The target was a DUF1902 domain-containing protein from Nitrospirota, possibly a single domain of the full protein. Its binding site spanned helices, strands and their neighbouring loops.

Target sequence: MDDKNYLFAIRHRDGGVTLYIDEAYAQERGADMSKLVKIEIPKDLFINGTVQQVREYVANYLEALETGSAKG

Starting nanobody (VHH): QVQLQESGGGLVQAGGSLRLSCAASGSLYNIIILGWYRQAPGKEREFVAGIFYNGNPAYADSVKGRFTISRDNAKNTVYLQMNSLKPEDTAVYYCAVRQIEYASYSDRYNRIVIYWGQGTQVTVSS

Predicted structure:
């Protein structure tokens, strides 16, 4: 079995991030599934990370994806 | 709100075993991990063992092979079977759950919340 841990996230235009435990929850909450990003979270961060640390990790991940996609 | 009630702590001789229980109740949803942390006098609270949302267990290196975490699917209860106990396992053991909670009106600012039990003392004498 996959021993990795994931969250799902959407970054909004104002820079805020919404987190979801899985795709089913995101769909239930009415998320735009075309914007949903699956993000591997390090185990230590899940176990010991503060709320802010997890949110910062996710925000940085999403920013890196946007920058890398733009190739600017 | 989430309430966590630990039980099963006590005094045991080195080499002995204990089984801790944690009953979780309340608004349990979007659970990331449910498990155990411990804190010895003068030390920081540390992770011991937990079960992730996907069913996978995790253990601190110091307890691997000696401790086993399990969950009763019919109950919101997790157990920590502690074997081959050592004096350095002496600590207050806290049950904890981390879960994703949303603000009452908007998903944009949902957050990760941790809830703690009150703790149960485990003392391992040499």
């Amino acid at each position: 079995m996959d021993d990795k841990n994931y969250l799902f996230a959407i970054r909004h235009r104002d820079g805020g991030v919404t987190l979801y435990i899985d795709e089913a929850y995101a769909q239930e909450r009415g998320a735009d599934m075309s914007k949903l990003v699956k993000i591997e979270i390090p185990k230590d961060l899940f176990i010991n990370g503060t709320v802010q640390q997890v949110r910062e990790y996710v925000a940085n991940y999403l920013e890196a994806l946007e920058t890398g996609s733009a190739k600017g | 709100q989430v309430q966590l009630q630990e039980s099963g702590g006590g005094l045991v001789q080195a080499g002995g075993s204990l089984r801790l229980s944690c009953a979780a109740s309340g608004s349990l949803y979007n659970i990331i991990i449910l498990g155990w942390y411990r804190q010895a006098p003068g030390k920081e609270r540390e992770f011991v063992a937990g079960i992730f949302y996907n069913g996978n267990p995790a253990y601190a290196d110091s307890v691997k092979g000696r401790f086993t975490i399990s969950r009763d699917n019919a109950k919101n209860t997790v157990y920590l079977q502690m074997n081959s106990l050592k004096p350095e396992d002496t600590a207050v053991y806290y049950c904890a759950v981390r879960q994703i909670e949303y603000a009452s009106y908007s998903d944009r600012y949902n957050r990760i919340v941790i809830y703690w039990g009150q703790g149960t003392q485990v003392t391992v004498s040499s």

Nothing was tested at the bench; all structures and binding effects were computed. Residues were numbered sequentially along each chain, without an antibody scheme. Each candidate was built from and compared with the reference, the best design to that point.

## Candidate 1

R to K at position 108, in CDR3, was predicted to be neutral. Lysine kept the positive charge, the salt bridge to target D14 and the packing on target H12. A backbone hydrogen bond to target T18 disappeared without evident cost.

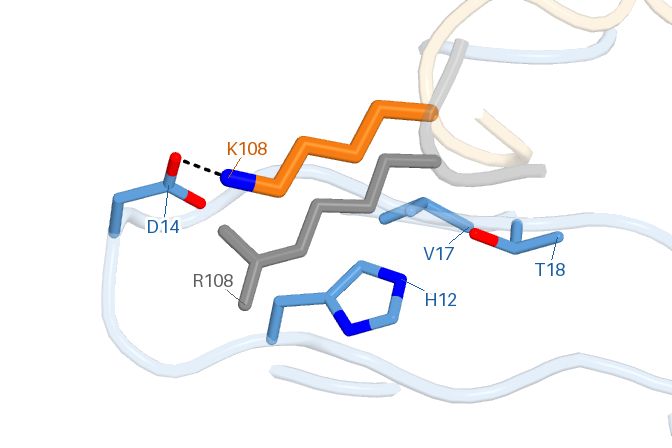
R to K at position 108 near target H12, D14 and T18, with the old side chain gray, the new one orange and target residues blue. Only one of the repeated predictions is pictured each time, with dashes for its possible hydrogen bonds; some don't hold up in repeat predictions, and the text doesn't count them.

## Candidate 2

Combining F to D at position 52, Y to L at position 53 and I to T at position 112 was predicted to be strongly deleterious. The complex could not be modelled reliably. Binder F52 (CDR2) had covered target N5, K43, F46 and I47, and binder I112 (CDR3) had met target L19, V51 and V54. Polar replacements plausibly suited these largely hydrophobic patches poorly.

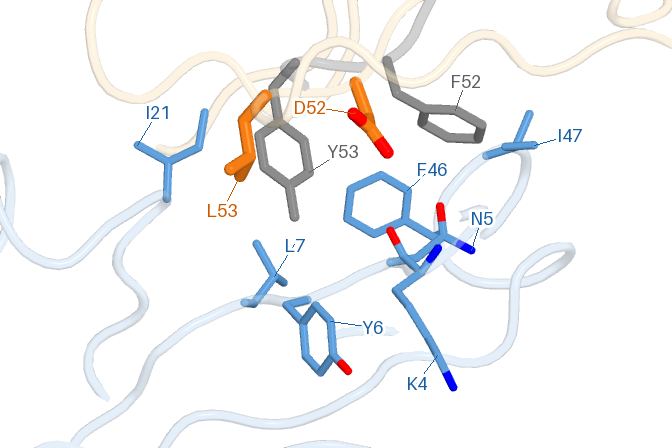
Y to L at position 53 and F to D at position 52, near target I21, F46 and I47.

## Candidate 3

Y to M at position 53 with D to S at position 107 had a neutral predicted effect. Methionine gave up a hydrogen bond to the target Y6 backbone but packed against target I21 and F46. Serine lost the salt bridge to target R29, which therefore seemed dispensable.

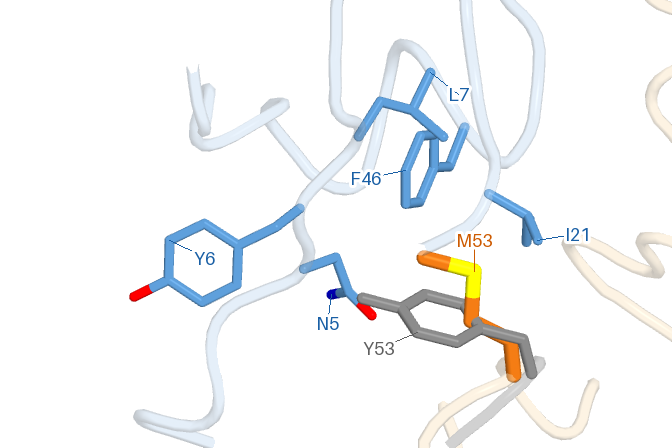
Y to M at position 53, near target Y6, I21 and F46.

## Candidate 4

Together, Y to K at position 102, Y to H at position 109 and I to F at position 112 were predicted to be neutral. Phenylalanine preserved hydrophobic contact with target V51 and V54, and position 109 remained peripheral. Lysine traded packing on target Y25 and R29 for a like charge near R29; the contacts did not explain why this was tolerated.

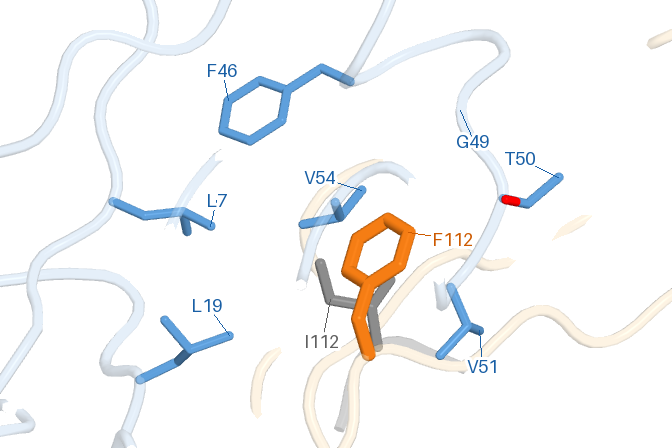
I to F at position 112, near target L19, V51 and V54.

## Candidate 5

Y to R at position 53, R to K at position 98 and I to T at position 100 were jointly predicted to be strongly deleterious. No dependable binding orientation emerged. In CDR3, R98 had hydrogen-bonded to the backbone of target F46 and G49, an arrangement lysine might not reproduce without the branched guanidinium group. Threonine also offered less nonpolar surface to target I21.

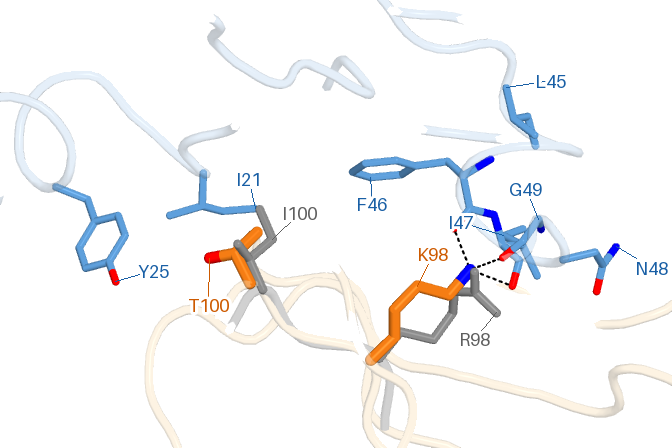
R to K at position 98 and I to T at position 100, near target I21, F46 and G49.

## Candidate 6

For Y to S at position 53, R to Y at position 108 and N to V at position 110, the prediction was neutral. The new residues still packed on target I21, H12 and L19, respectively. Their predecessors' hydrogen bonds and the salt bridge to target D14 were lost, suggesting that packing sufficed here.

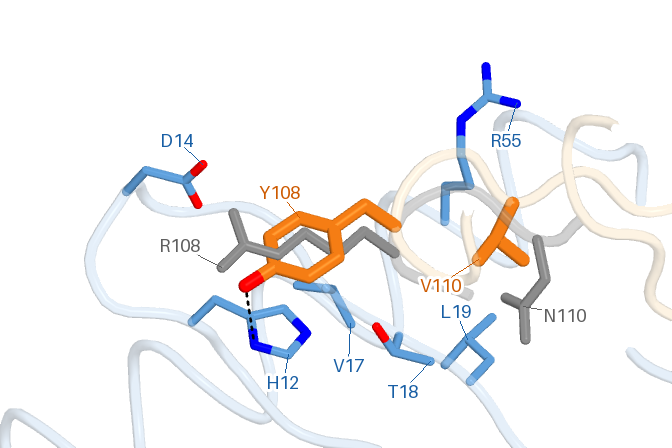
R to Y at position 108 and N to V at position 110, near target H12, D14 and L19.

## Candidate 7

N to F at position 30, paired with V to I at position 113, was predicted to be neutral. In CDR1, phenylalanine lay against target I21 and Y25 as asparagine had, without the hydrogen bond to Y25. Position 113 went from grazing target V51 to making no stable contact.

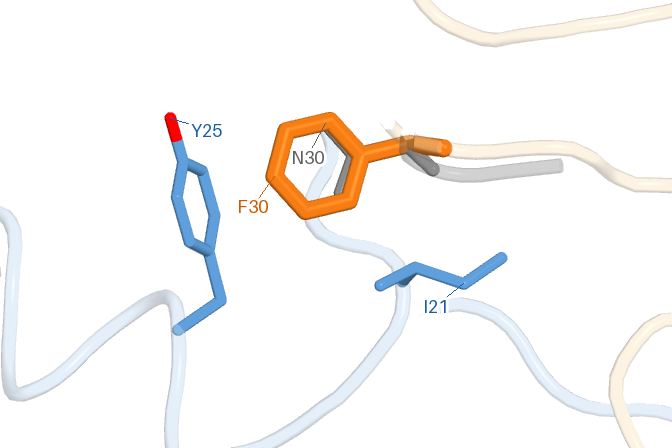
N to F at position 30, near target I21 and Y25.

## Candidate 8

The single mutation Y to A at position 53 was predicted to be neutral. Alanine still touched target I21, so neither the ring nor its hydrogen bond to the target Y6 backbone appeared necessary in this reference.

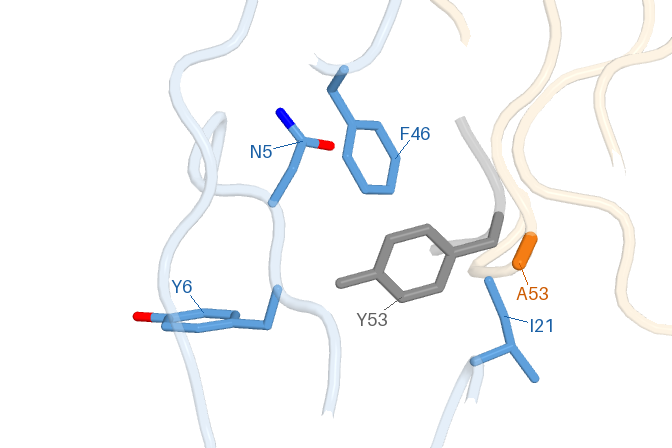
Y to A at position 53, near target Y6, I21 and F46.

## Candidate 9

The combination of F to S at position 52, R to F at position 98 and N to Y at position 110 was predicted to be deleterious. The binder's placement became uncertain. Serine removed hydrophobic bulk beside target F46 and I47, phenylalanine could not supply arginine's hydrogen bonds, and tyrosine might have crowded target L19. Any of these could have contributed.

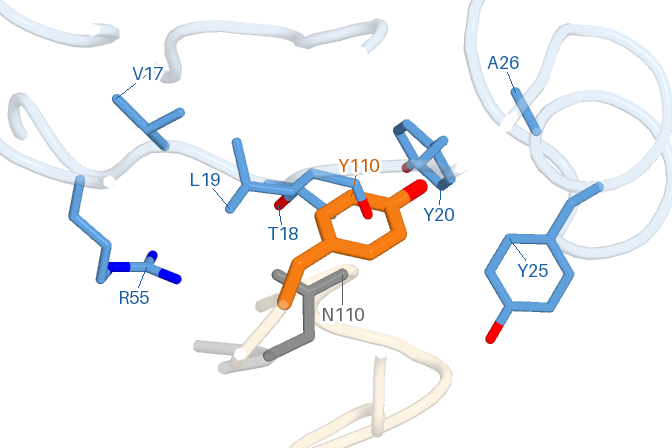
N to Y at position 110, laid onto the earlier design's pose, near target L19, Y20 and R55.

## Candidate 10

I to N at position 31, F to H at position 52 and V to T at position 113 were together predicted to be deleterious. The modelled pose was unreliable. Because binder I31 and V113 had only brushed the target, the more polar ring facing target F46 and I47 was the likeliest cause, though it was not tested alone.

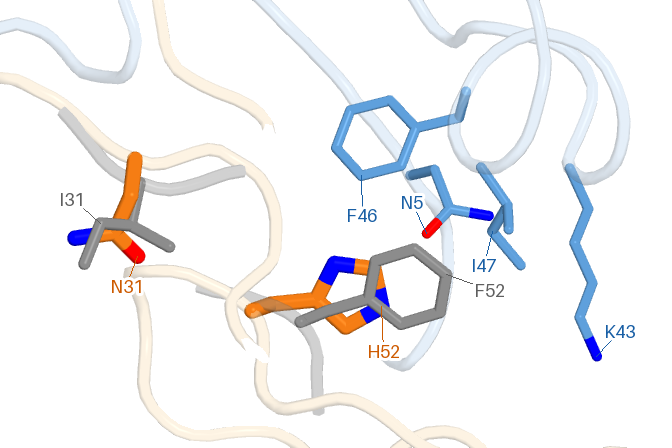
F to H at position 52 and I to N at position 31, near target K43, F46 and I47.

## Candidate 11

F to L at position 52 with I to L at position 100 was predicted to be strongly beneficial. Binder L52 made a narrower, still hydrophobic contact centred on target I47, while L100 reached beyond target I21 to L19 and Y20. Binder I33 gained packing on target I47, and binder N54 a hydrogen bond to target N5. The leucines may have let the loops seat more closely, although their contributions were not separated. This candidate became the reference.

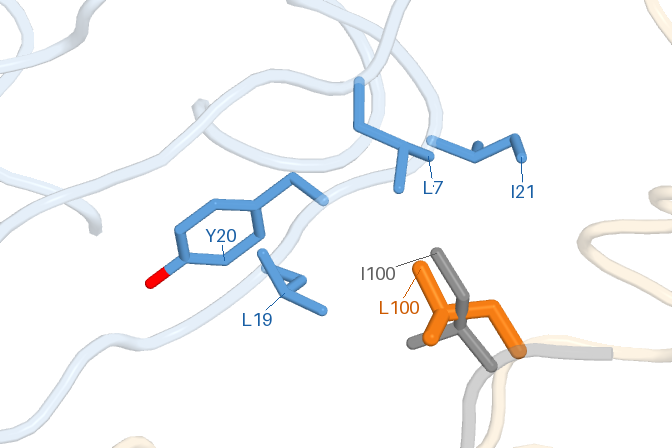
I to L at position 100, near target L19, Y20 and I21.

## Candidate 12

Y to F at position 53, R to K at position 108 and Y to H at position 109 had a strongly deleterious predicted effect. Removing the position 53 hydroxyl eliminated a hydrogen bond to target D22, present in the new reference. Lysine lost the bonds to target D14 and T18, and histidine scarcely reached target R55. All three positions had tolerated substitution earlier, so that tolerance apparently depended on context.

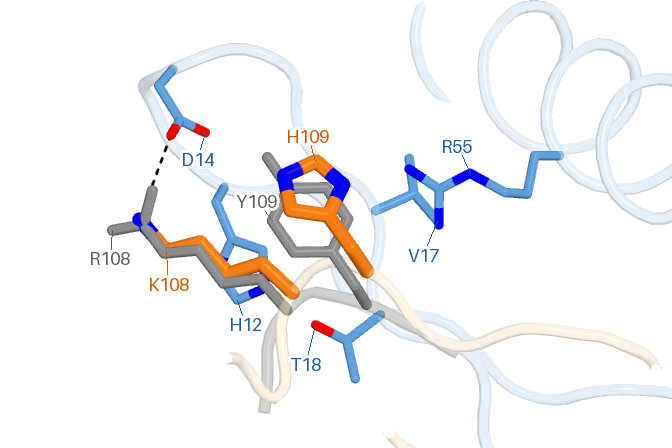
R to K at position 108 and Y to H at position 109, near target H12, D14 and R55.

## Candidate 13

A to L at position 58, in CDR2, with Y to E at position 102 was predicted to be strongly deleterious. Glutamate formed a salt bridge with target R29 but gave up tyrosine's packing on target Y20, Y25 and R29. Leucine pressed against target K43 and I47, while binder L52 and N54 lost contacts. Crowding of CDR2 or loss of the ring may have outweighed the new charge pair.

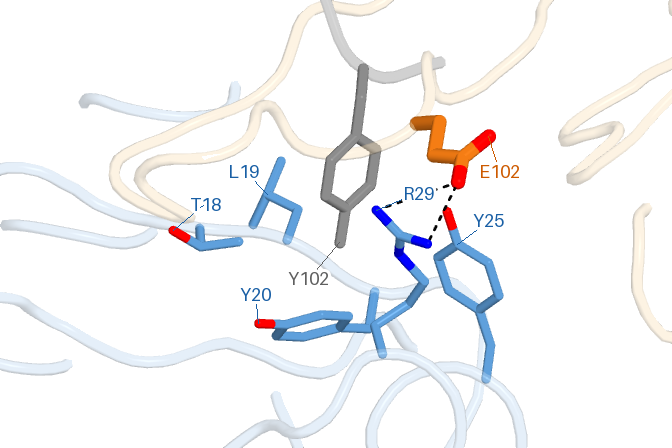
Y to E at position 102, near target Y20, Y25 and R29.

## Candidate 14

I to L at position 32, Y to V at position 109 and R to S at position 111 were collectively predicted to be beneficial. In CDR1, L32 added target I21 to the existing contact with target F46. Binder V109 largely withdrew from target R55, and position 111 stayed marginal. Better hydrophobic fit was a possible explanation, but no mutation was isolated. All three were carried forward.

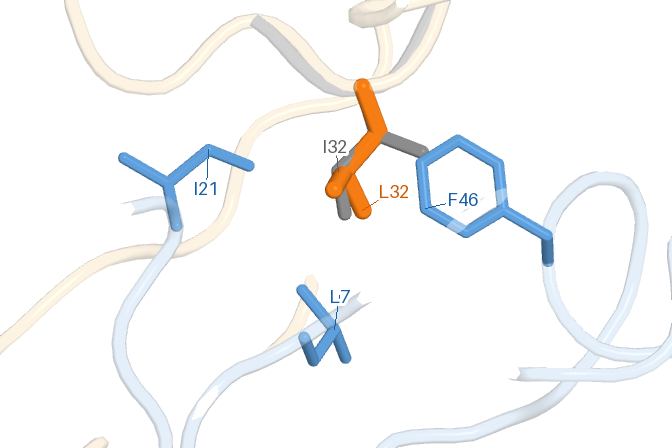
I to L at position 32, near target L7, I21 and F46.

## Candidate 15

The set of L to P at position 100, S to N at position 106 and R to S at position 108 was predicted to be strongly deleterious. Proline touched target I21 but no longer L19 or Y20, and position 106 lost a backbone hydrogen bond to target R29. Binder S108 left target H12 and D14 for T18, L19 and R55. CDR3 appeared to have shifted, and its new hydrogen bonds did not compensate.

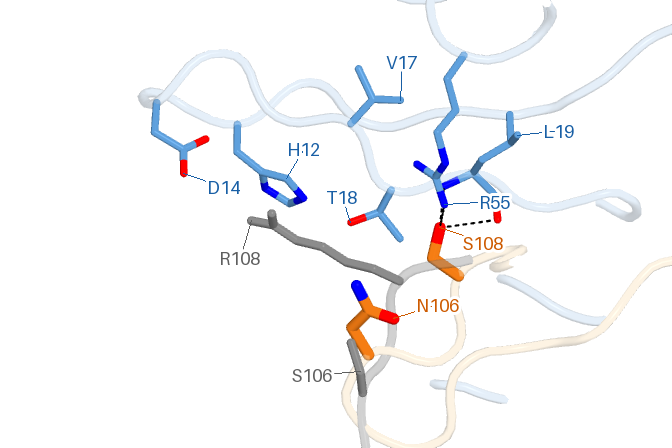
R to S at position 108 and S to N at position 106, near target H12, D14 and T18.

## Candidate 16

I to T at position 114, in CDR3, was predicted to be beneficial. Neither side chain made lasting contact with the target. Binder L52 gained packing on target K43 and F46, while binder L32 lost target I21. The effect was presumably indirect, and the contacts left its cause unclear. The mutation was retained.

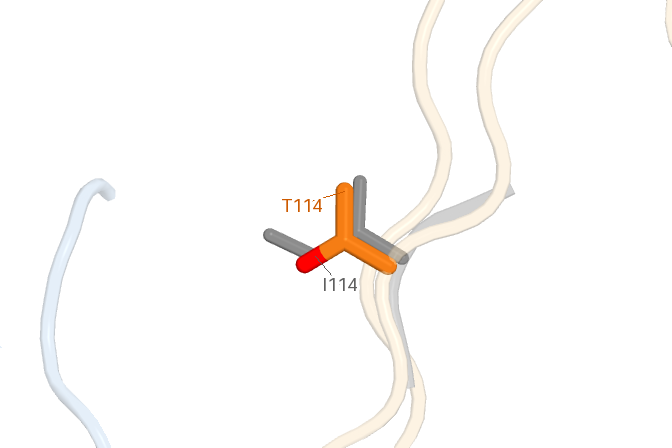
I to T at position 114, with no target residue close enough to be drawn.

## Interface preferences

Candidate 16 was the best design, with a confidently modelled interface and a large predicted improvement over the start. It carried L32, L52, L100, V109, S111 and T114.

Final sequence: QVQLQESGGGLVQAGGSLRLSCAASGSLYNILILGWYRQAPGKEREFVAGILYNGNPAYADSVKGRFTISRDNAKNTVYLQMNSLKPEDTAVYYCAVRQLEYASYSDRVNSIVTYWGQGTQVTVSS

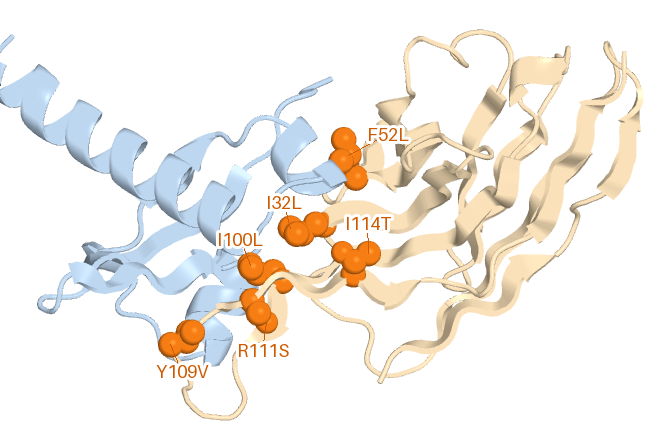
The final complex, with the target pale blue, the binder pale orange and side chains differing from the start as orange spheres.

The predictions favored hydrophobic cover for target F46 and I47, supplied by binder L32, I33, L52 and framework F47. Binder R98 and framework Y37 hydrogen-bonded to the backbone there. Binder L100 covered target L19 and Y20, Y102 lay against target Y20, Y25 and R29, and a hydrophobic residue at position 112 met target V51 and V54. Once L52 and L100 were present, the best designs also kept Y53 bonded to target D22 and R108 beside target H12.

The predictions disfavored polar residues at positions 52 and 112, threonine or proline at position 100, and replacement of R98, although each appeared only alongside other mutations. They also argued against adding bulk at position 58 while trading the ring of Y102 for a salt bridge.